Minibinder variants against a GntR family regulator

The target is a GntR family transcriptional regulator from Streptosporangium.

Target sequence: MRAATSRWLTGGLVYRQLADRIRAQITAGEYPRGSTLPSEPALAERFRVARSTVRRGLALLEGEGLITALPGRGRVVNDPDQETGPAYRYQVIANDLREQIRTGALVAGARLPSETALRRHHGASRNTVRQALDELRHEGLIVAAHGKGRFVRFAPD

Starting binder sequence: SADARSRRDIRRFLAYVERQMLPADFEVFLRQARERVAGIESPERILMTLFELFFEYWEEHPEAFLPDVREDLEATRAEAEESQ

Predicted structure:
């Protein structure tokens, strides 16, 4: 009899397969809404994968709004009944920042809040915050300066 | 006009800087800003000069910023190191 780990063919695909399995378990109610997922070591043991693979798989689920990493609690399954749909998609964060830039609450040259501050404010994962910031950067609204943060771009007119 | 827009942006940027800094340090910043922009007539170039001075403050004078702003800057630096 082959072990369950024989189903994980390559490192690049394994973390997606793990995310798919956990997503199915959440959908089926095996991890109740509002409950805490097993720890990374426990998931690594259960699925017979490296802990880094677990972290990558969980990051996908966080980006989809299915779970939220909370300091001191680990990763909690989001409860749609307490929220209307996924709690914090990157579009929510991006739209909020875009509106602040549009209205001038964040003026040209201003530094955006840190990723840590945005995570805290929105209750969102690091990956979700980074996706929102990447969207704004691709739109030409902000620039990144290594070690100094992100800044509202001076728009040429 | 582009000049009118730039002059409005200068006022907005300075109001923003005032909200980031300790009051005494903002007064020092303004004094340095006036020295740096002396002789510059283009509002667009004045705005860029003000931004450059503000950027230097992030690097050289983190103590000039309000405590919560400074804390957030430190978080930004730590995040950049993690992404390496």
């Amino acid at each position: 009899m082959r072990a369950a780990t024989s189903r994980w063919l390559t490192g690049g695909l394994v973390y997606r397969q793990l995310a798919d399995r956990i997503r199915a378990q959440i959908t089926a109610g095996e991890y109740p809404r509002g409950s805490t997922l097993p720890s990374e070591p426990a998931l690594a043991e259960r699925f017979r994968v490296a802990r880094s693979t677990v972290r990558r798989g969980l990051a996908l689920l966080e980006g989809e709004g299915l779970i939220t990493a909370l300091p001191g609690r680990g990763r909690v399954v989001n409860d749609p009944d307490q929220e209307t749909g996924p709690a914090y998609r990157y579009q929510v964060i991006a739209n909020d920042l875009r509106e602040q830039i549009r209205t001038g609450a964040l003026v040209a040259g201003a530094r955006l809040p840190s990723e840590t501050a945005l995570r805290r404010h929105h209750g969102a994962s690091r990956n979700t915050v980074r996706q929102a910031l990447d969207e704004l950067r691709h739109e030409g609204l902000i620039v990144a300066a290594h070690g100094k943060g992100r800044f509202v771009r001076f728009a040429p007119d | 006009s582009a000049d009118a827009r730039s002059r409005r942006d200068i006022r907005r940027f300075l109001a923003y800087v005032e909200r980031q800094m300790l009051p005494a340090d903002f007064e020092v910043f303004l004094r340095q800003a006036r020295e740096r922009v002396a002789g510059i007539e283009s509002p667009e170039r004045i705005l860029m000069t003000l931004f450059e001075l503000f950027f230097e403050y992030w690097e050289e004078h983190p103590e000039a910023f309000l405590p919560d702003v400074r804390e957030d800057l430190e978080a930004t630096r730590a995040e950049a190191e993690e992404s390496q």

All structures and binding effects described here are computed predictions, and none is an experimental measurement.

The first mutant carries R19V and F55W and is a poorer predicted binder than the starting sequence, which remains the parent sequence. Binder Arg19, in helix 1, has no steady target contact, while Phe55, in helix 3, rests against target Ala145, Lys148 and Phe151. The model cannot place the mutant reliably, so there are no new contacts to read. Tryptophan may be too bulky for this patch, although an effect of Val19 on its helix cannot be excluded.

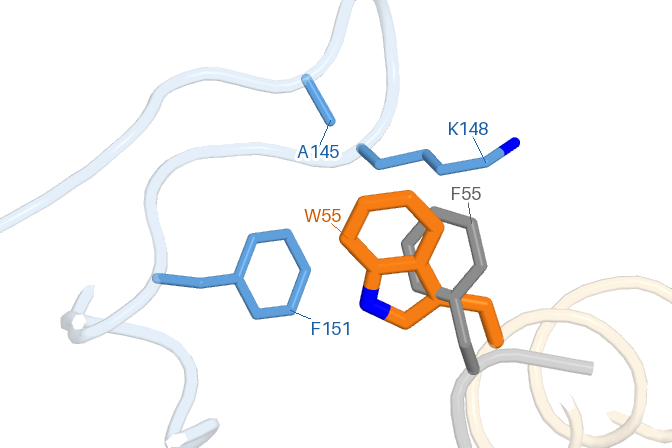
F55W beside target Ala145, Lys148 and Phe151, with the old side chain in gray, the new one in orange and target residues in blue. The close-ups each come from a single predicted structure, whose polar contacts are dashed; only those that persist from model to model count as bonds in the text.

With Y16R and E79P, predicted binding is much weaker. In the parent sequence, Tyr16, in helix 1, lies against target Val107 and Ala110 and hydrogen bonds to the backbone of Arg111. Binder Glu79, in helix 4, hydrogen bonds to the backbone of target Glu115 and Thr116 and to the side chain of Thr116. No dependable complex emerges. Arginine removes an aromatic ring, and proline both removes a carboxylate and tends to break helices, so either could be responsible.

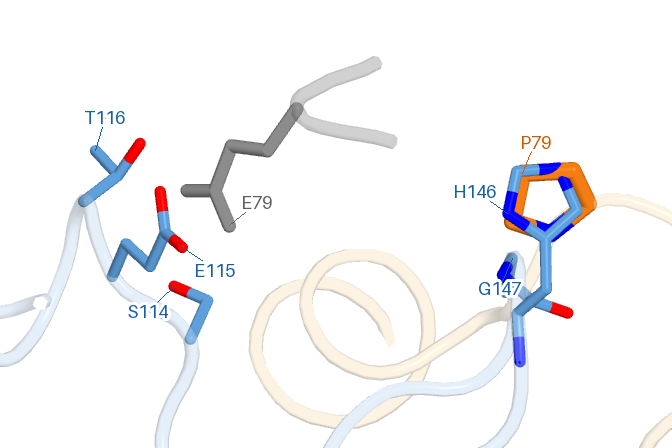
E79P laid onto the parent's pose, near target Ser114, Glu115 and Thr116.

The mutant with F13N and D72Q is far less likely to bind, by the model, and its position on the target is uncertain. Binder Phe13, in helix 1, ordinarily covers target Gly109. Binder Asp72, in helix 4, forms a salt bridge with target Arg111 and hydrogen bonds to both the backbone and side chain of Ser114. Asparagine offers little nonpolar surface and glutamine has no charge, so two separate patches probably suffer.

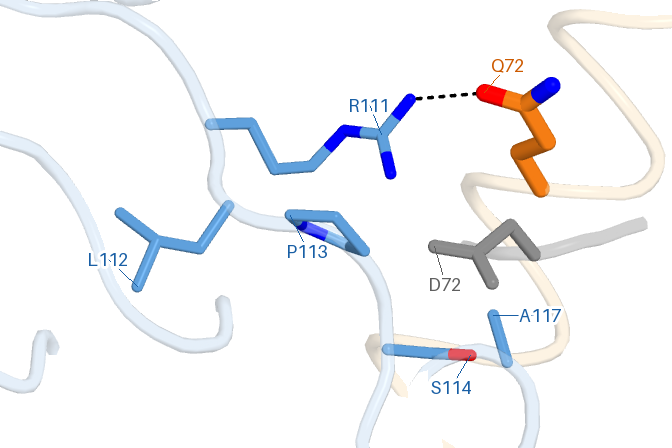
D72Q with target Arg111, Pro113 and Ser114.

Combining E59K and E79D gives a poorer predicted binder, again without a trustworthy bound structure. Binder Glu59, in helix 3, pairs with target Lys148, and a lysine there would be expected to turn attraction into repulsion. Aspartate at binder position 79 keeps the charge but is one carbon shorter, and may not reach target Glu115 and Thr116.

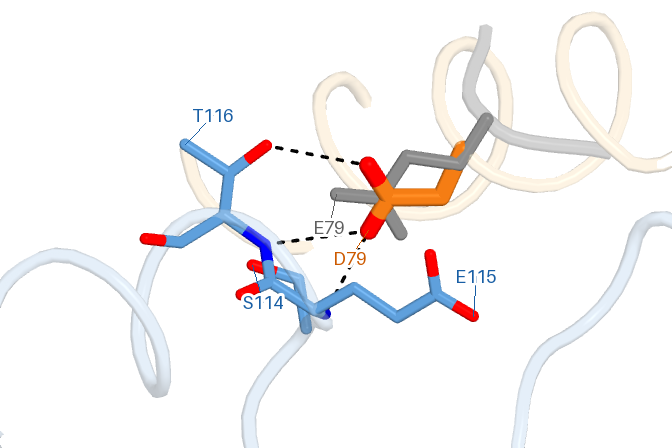
E79D with target Ser114, Glu115 and Thr116.

The replacements L73D and A75Q, both in helix 4, make predicted binding much weaker. Binder Leu73 sits against target Arg111, whereas Ala75 only grazes target Ser114 and Thr116. An acid near an arginine might look attractive, yet the model finds no convincing arrangement. One reading is that the leucine supplies nonpolar packing that aspartate, also a poor helix former, cannot replace. The share due to Gln75 is unknown.

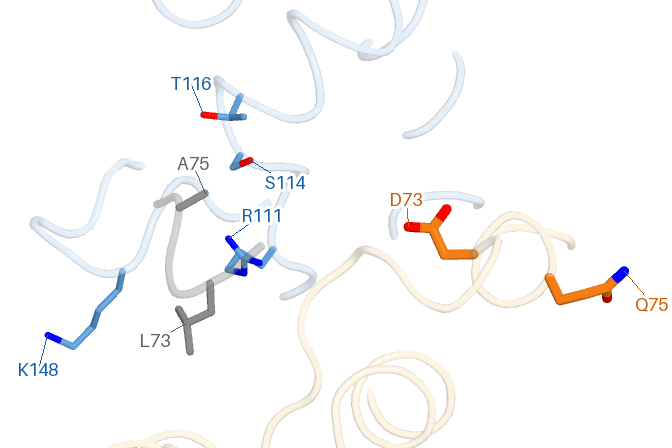
L73D and A75Q laid onto the parent's pose, near target Arg111, Ser114, Thr116 and Lys148.

M48I with F55E leaves predicted binding about the same, and neither replacement is kept. In helix 3, binder Ile48 gives up the contact that methionine makes with target Phe154. Binder Glu55 loses the packing against target Ala145 and Phe151 but forms a salt bridge with Lys148, which in turn loses its contacts with binder Glu59 and Thr76. The new acid seems to take over an existing charge pair instead of adding one.

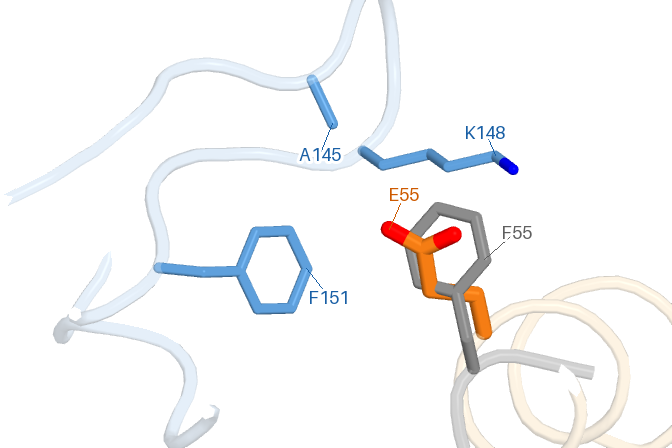
F55E with target Ala145, Lys148 and Phe151.

The mutant carrying R77E and E79Y is a much poorer predicted binder. Binder Arg77, in helix 4, only brushes target Gly147, so the more obvious loss is the hydrogen bonding of Glu79 to target Glu115 and Thr116. A carboxylate suits the backbone amides at the start of a helix, and a bulky tyrosine is unlikely to stand in for it. This remains an inference, since the mutant has no reliable placement and also carries a charge reversal.

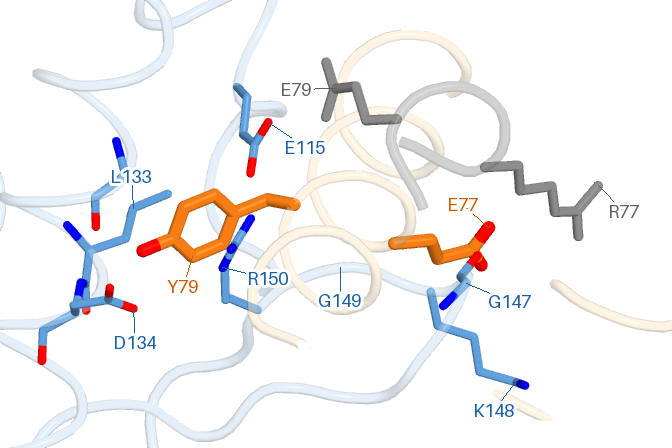
R77E and E79Y laid onto the parent's pose, near target Glu115, Arg130, Gly147 and Lys148.

For R12T and F51Y, predicted binding is weaker. Binder position 12, in helix 1, touches target Val107 as either arginine or threonine. Binder Phe51, in helix 3, lies against target Gly109, Phe151 and Phe154, and as tyrosine it loses Phe151. The added hydroxyl may be awkward in this nonpolar patch, although the two replacements are not tested separately.

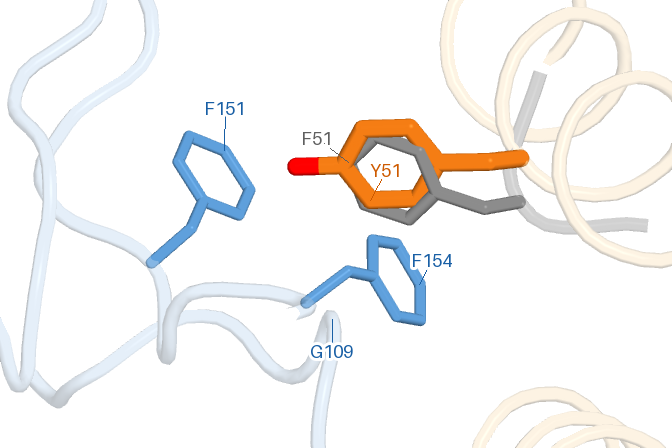
F51Y with target Gly109, Phe151 and Phe154.

L47A together with F55L gives a much better predicted binder, which becomes the parent sequence. Both helix 3 positions keep their partners: Ala47 still meets target Phe154, and Leu55 still meets target Ala145, Lys148 and Phe151. The gains appear in helix 1, where binder Asp9 now reaches target Ala108 and Phe154, and binder Phe13 also reaches Phe154. The smaller side chains may let helix 1 settle closer to the target, but the credit belongs to the pair.

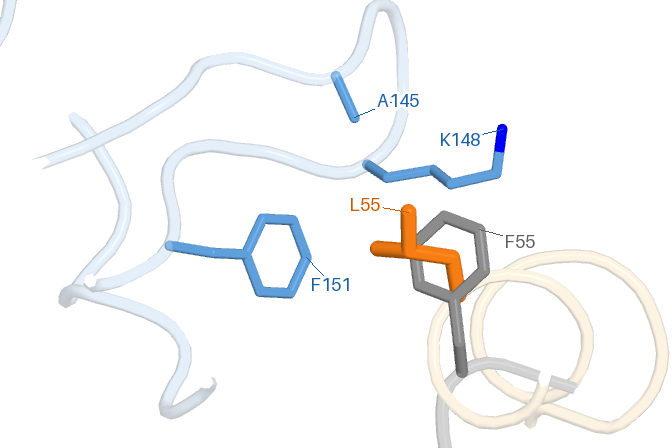
F55L with target Ala145, Lys148 and Phe151.

On this new parent sequence, D9L and A47R leave predicted binding essentially unchanged and are not carried forward. Binder Leu9 makes only glancing contact with target Ala108 and Phe154. Binder Arg47 stays against target Phe154 and adds a hydrogen bond to its backbone, while binder Glu44 picks up target Pro156. Gains and losses may cancel. Position 47 can evidently hold a long side chain in this setting, so small size is not a strict requirement there.

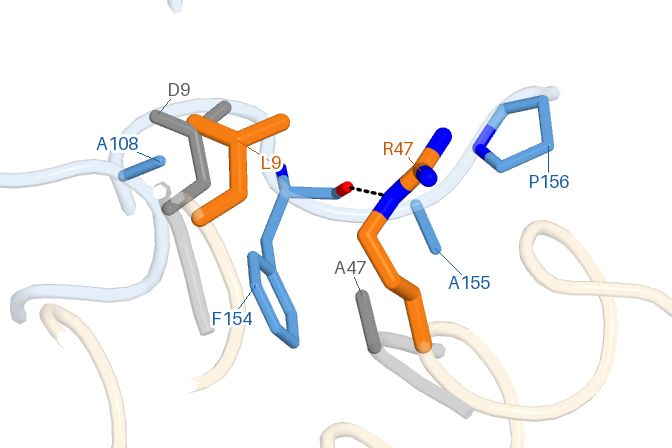
D9L and A47R with target Ala108, Phe154, Ala155 and Pro156.

M48E and T76G produce a mutant that is less likely to bind, by the model. Binder Met48 is by now only marginally in touch with target Phe154, and glutamate makes no lasting contact. Binder Thr76, in helix 4, hydrogen bonds to target Arg111 and leans on Lys148, whereas glycine merely skims Arg111. Binder Asp72 also loses its hold on target Ser114. Glycine plausibly loosens this stretch of helix as well as removing a useful side chain.

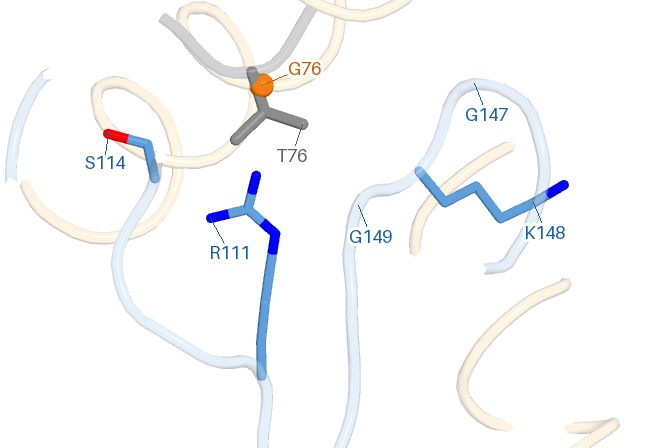
T76G with target Arg111, Ser114 and Lys148.

The helix 1 replacements A2H and R5Y yield a poorer predicted binder. Binder position 2 has no steady target contact either way. Binder Arg5 touches target Asp157 and hydrogen bonds to its backbone, while Tyr5 rests on target Ala155 instead. Binder Asp9 also loses contact with target Ala108. The new packing apparently does not make up for these losses.

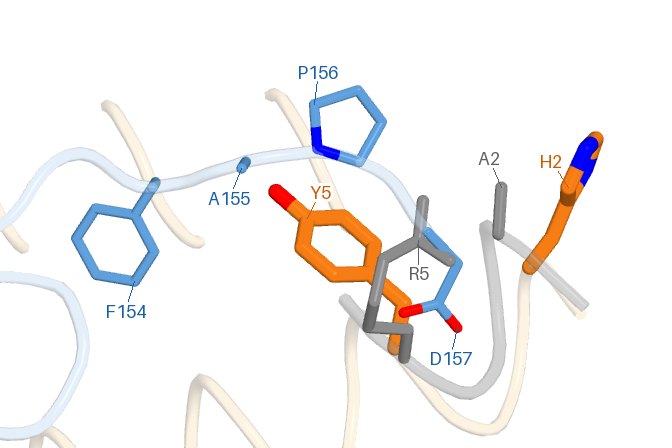
A2H and R5Y with target Phe154, Ala155, Pro156 and Asp157.

With R12L and D72L, predicted binding is weaker. Binder Leu12 preserves the contact with target Val107. Binder Leu72 keeps a hydrogen bond from its own backbone to target Arg111, but the salt bridge and all contact with target Ser114 disappear. The contacts point to position 72 as the likelier cause, since leucine cannot satisfy either polar partner through its side chain.

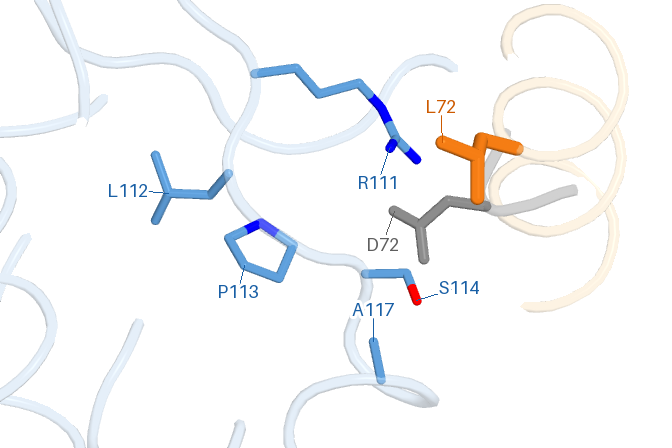
D72L with target Arg111, Pro113 and Ser114.

The pair D9Q and W58I makes predicted binding much stronger, and both join L47A and F55L in the parent sequence. Binder Gln9 keeps the contacts with target Ala108 and Phe154 and adds a hydrogen bond to the backbone of Ala155. Glutamine reaches farther than aspartate and can donate hydrogen bonds as well as accept them. In helix 3, binder Trp58 lies against target Arg111 and Phe151, whereas Ile58 lies against Lys148 and Phe151. The compact side chain may fit better beside binder Leu55, though either replacement could account for the gain.

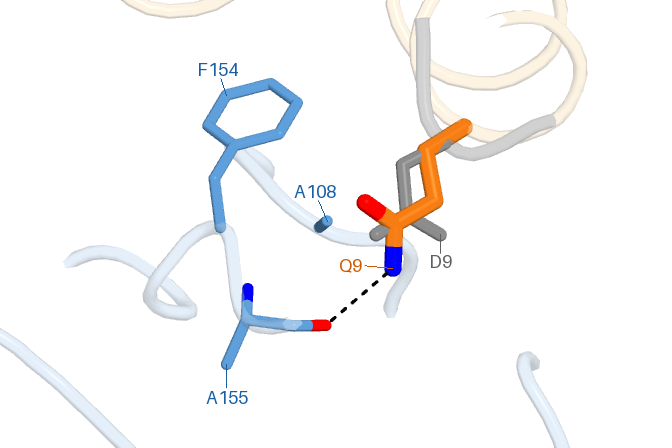
D9Q with target Ala108, Phe154 and Ala155.

Adding R5A and D72L to that parent sequence gives a much poorer predicted binder. Binder Arg5 now only skirts target Ala155 and Pro156, and alanine has no steady contact. Binder Leu72 hardly reaches target Arg111, losing the salt bridge, the bonds to Ser114 and, this time, the backbone hydrogen bond to Arg111 too. A new contact between binder Phe51 and target Val143 does not compensate. Every mutant that replaces Asp72 fares worse, which suggests an anchoring role, although it is never changed alone.

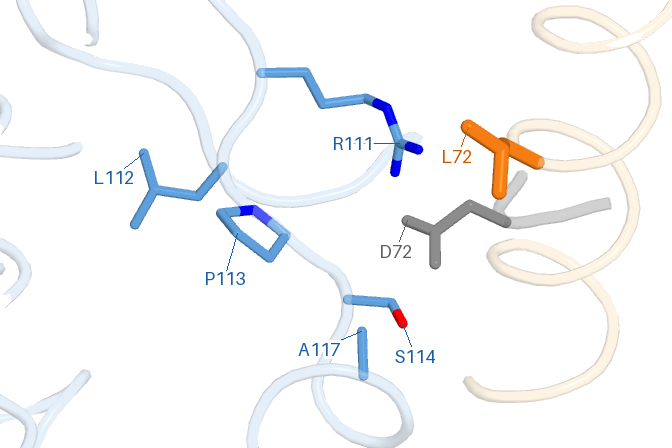
D72L with target Arg111, Ser114 and Ala117.

The best design overall carries D9Q, L47A, F55L and W58I. It is a much better predicted binder than the starting sequence, and its interface is modelled with confidence.

Final binder sequence: SADARSRRQIRRFLAYVERQMLPADFEVFLRQARERVAGIESPERIAMTLFELFLEYIEEHPEAFLPDVREDLEATRAEAEESQ

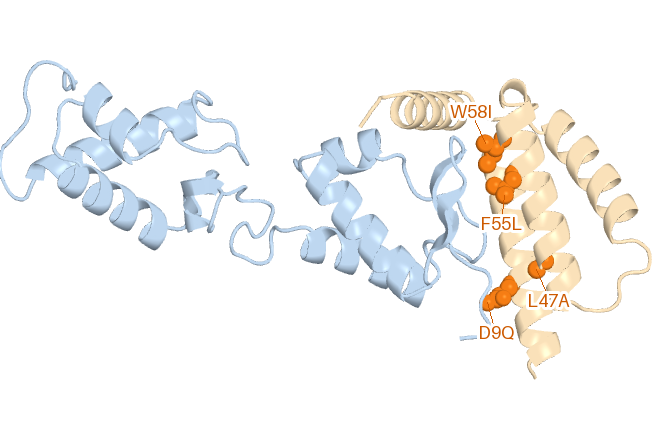
The whole final complex, with the target in pale blue, the binder in pale orange and the side chains that differ from the start as orange spheres.

The predictions favor a binder that covers the target's nonpolar surface and meets the neighboring polar residues precisely, though paired replacements leave each position's preference an inference. On the nonpolar side, they favor aromatic rings at binder positions 13, 16 and 51, over target Val107, Gly109, Ala110, Phe151 and Phe154. Beside these, the best design has aliphatic residues at 47, 55 and 58, with some latitude at 47, and a glutamine at 9 that reaches the backbone of target Ala155.

On the polar side, the predictions favor binder Asp72, Leu73 and Thr76 around target Arg111, with the aspartate also holding target Ser114. They also favor an acid at 59 facing target Lys148 and a glutamate at 79 reaching target Thr116. The changes to avoid are those seen in poorer predicted binders, chiefly removing the acid at 72 or 79, shortening Glu79, or putting lysine at 59, aspartate at 73, tyrosine at 51, tryptophan at 55, or proline or glycine in helix 4.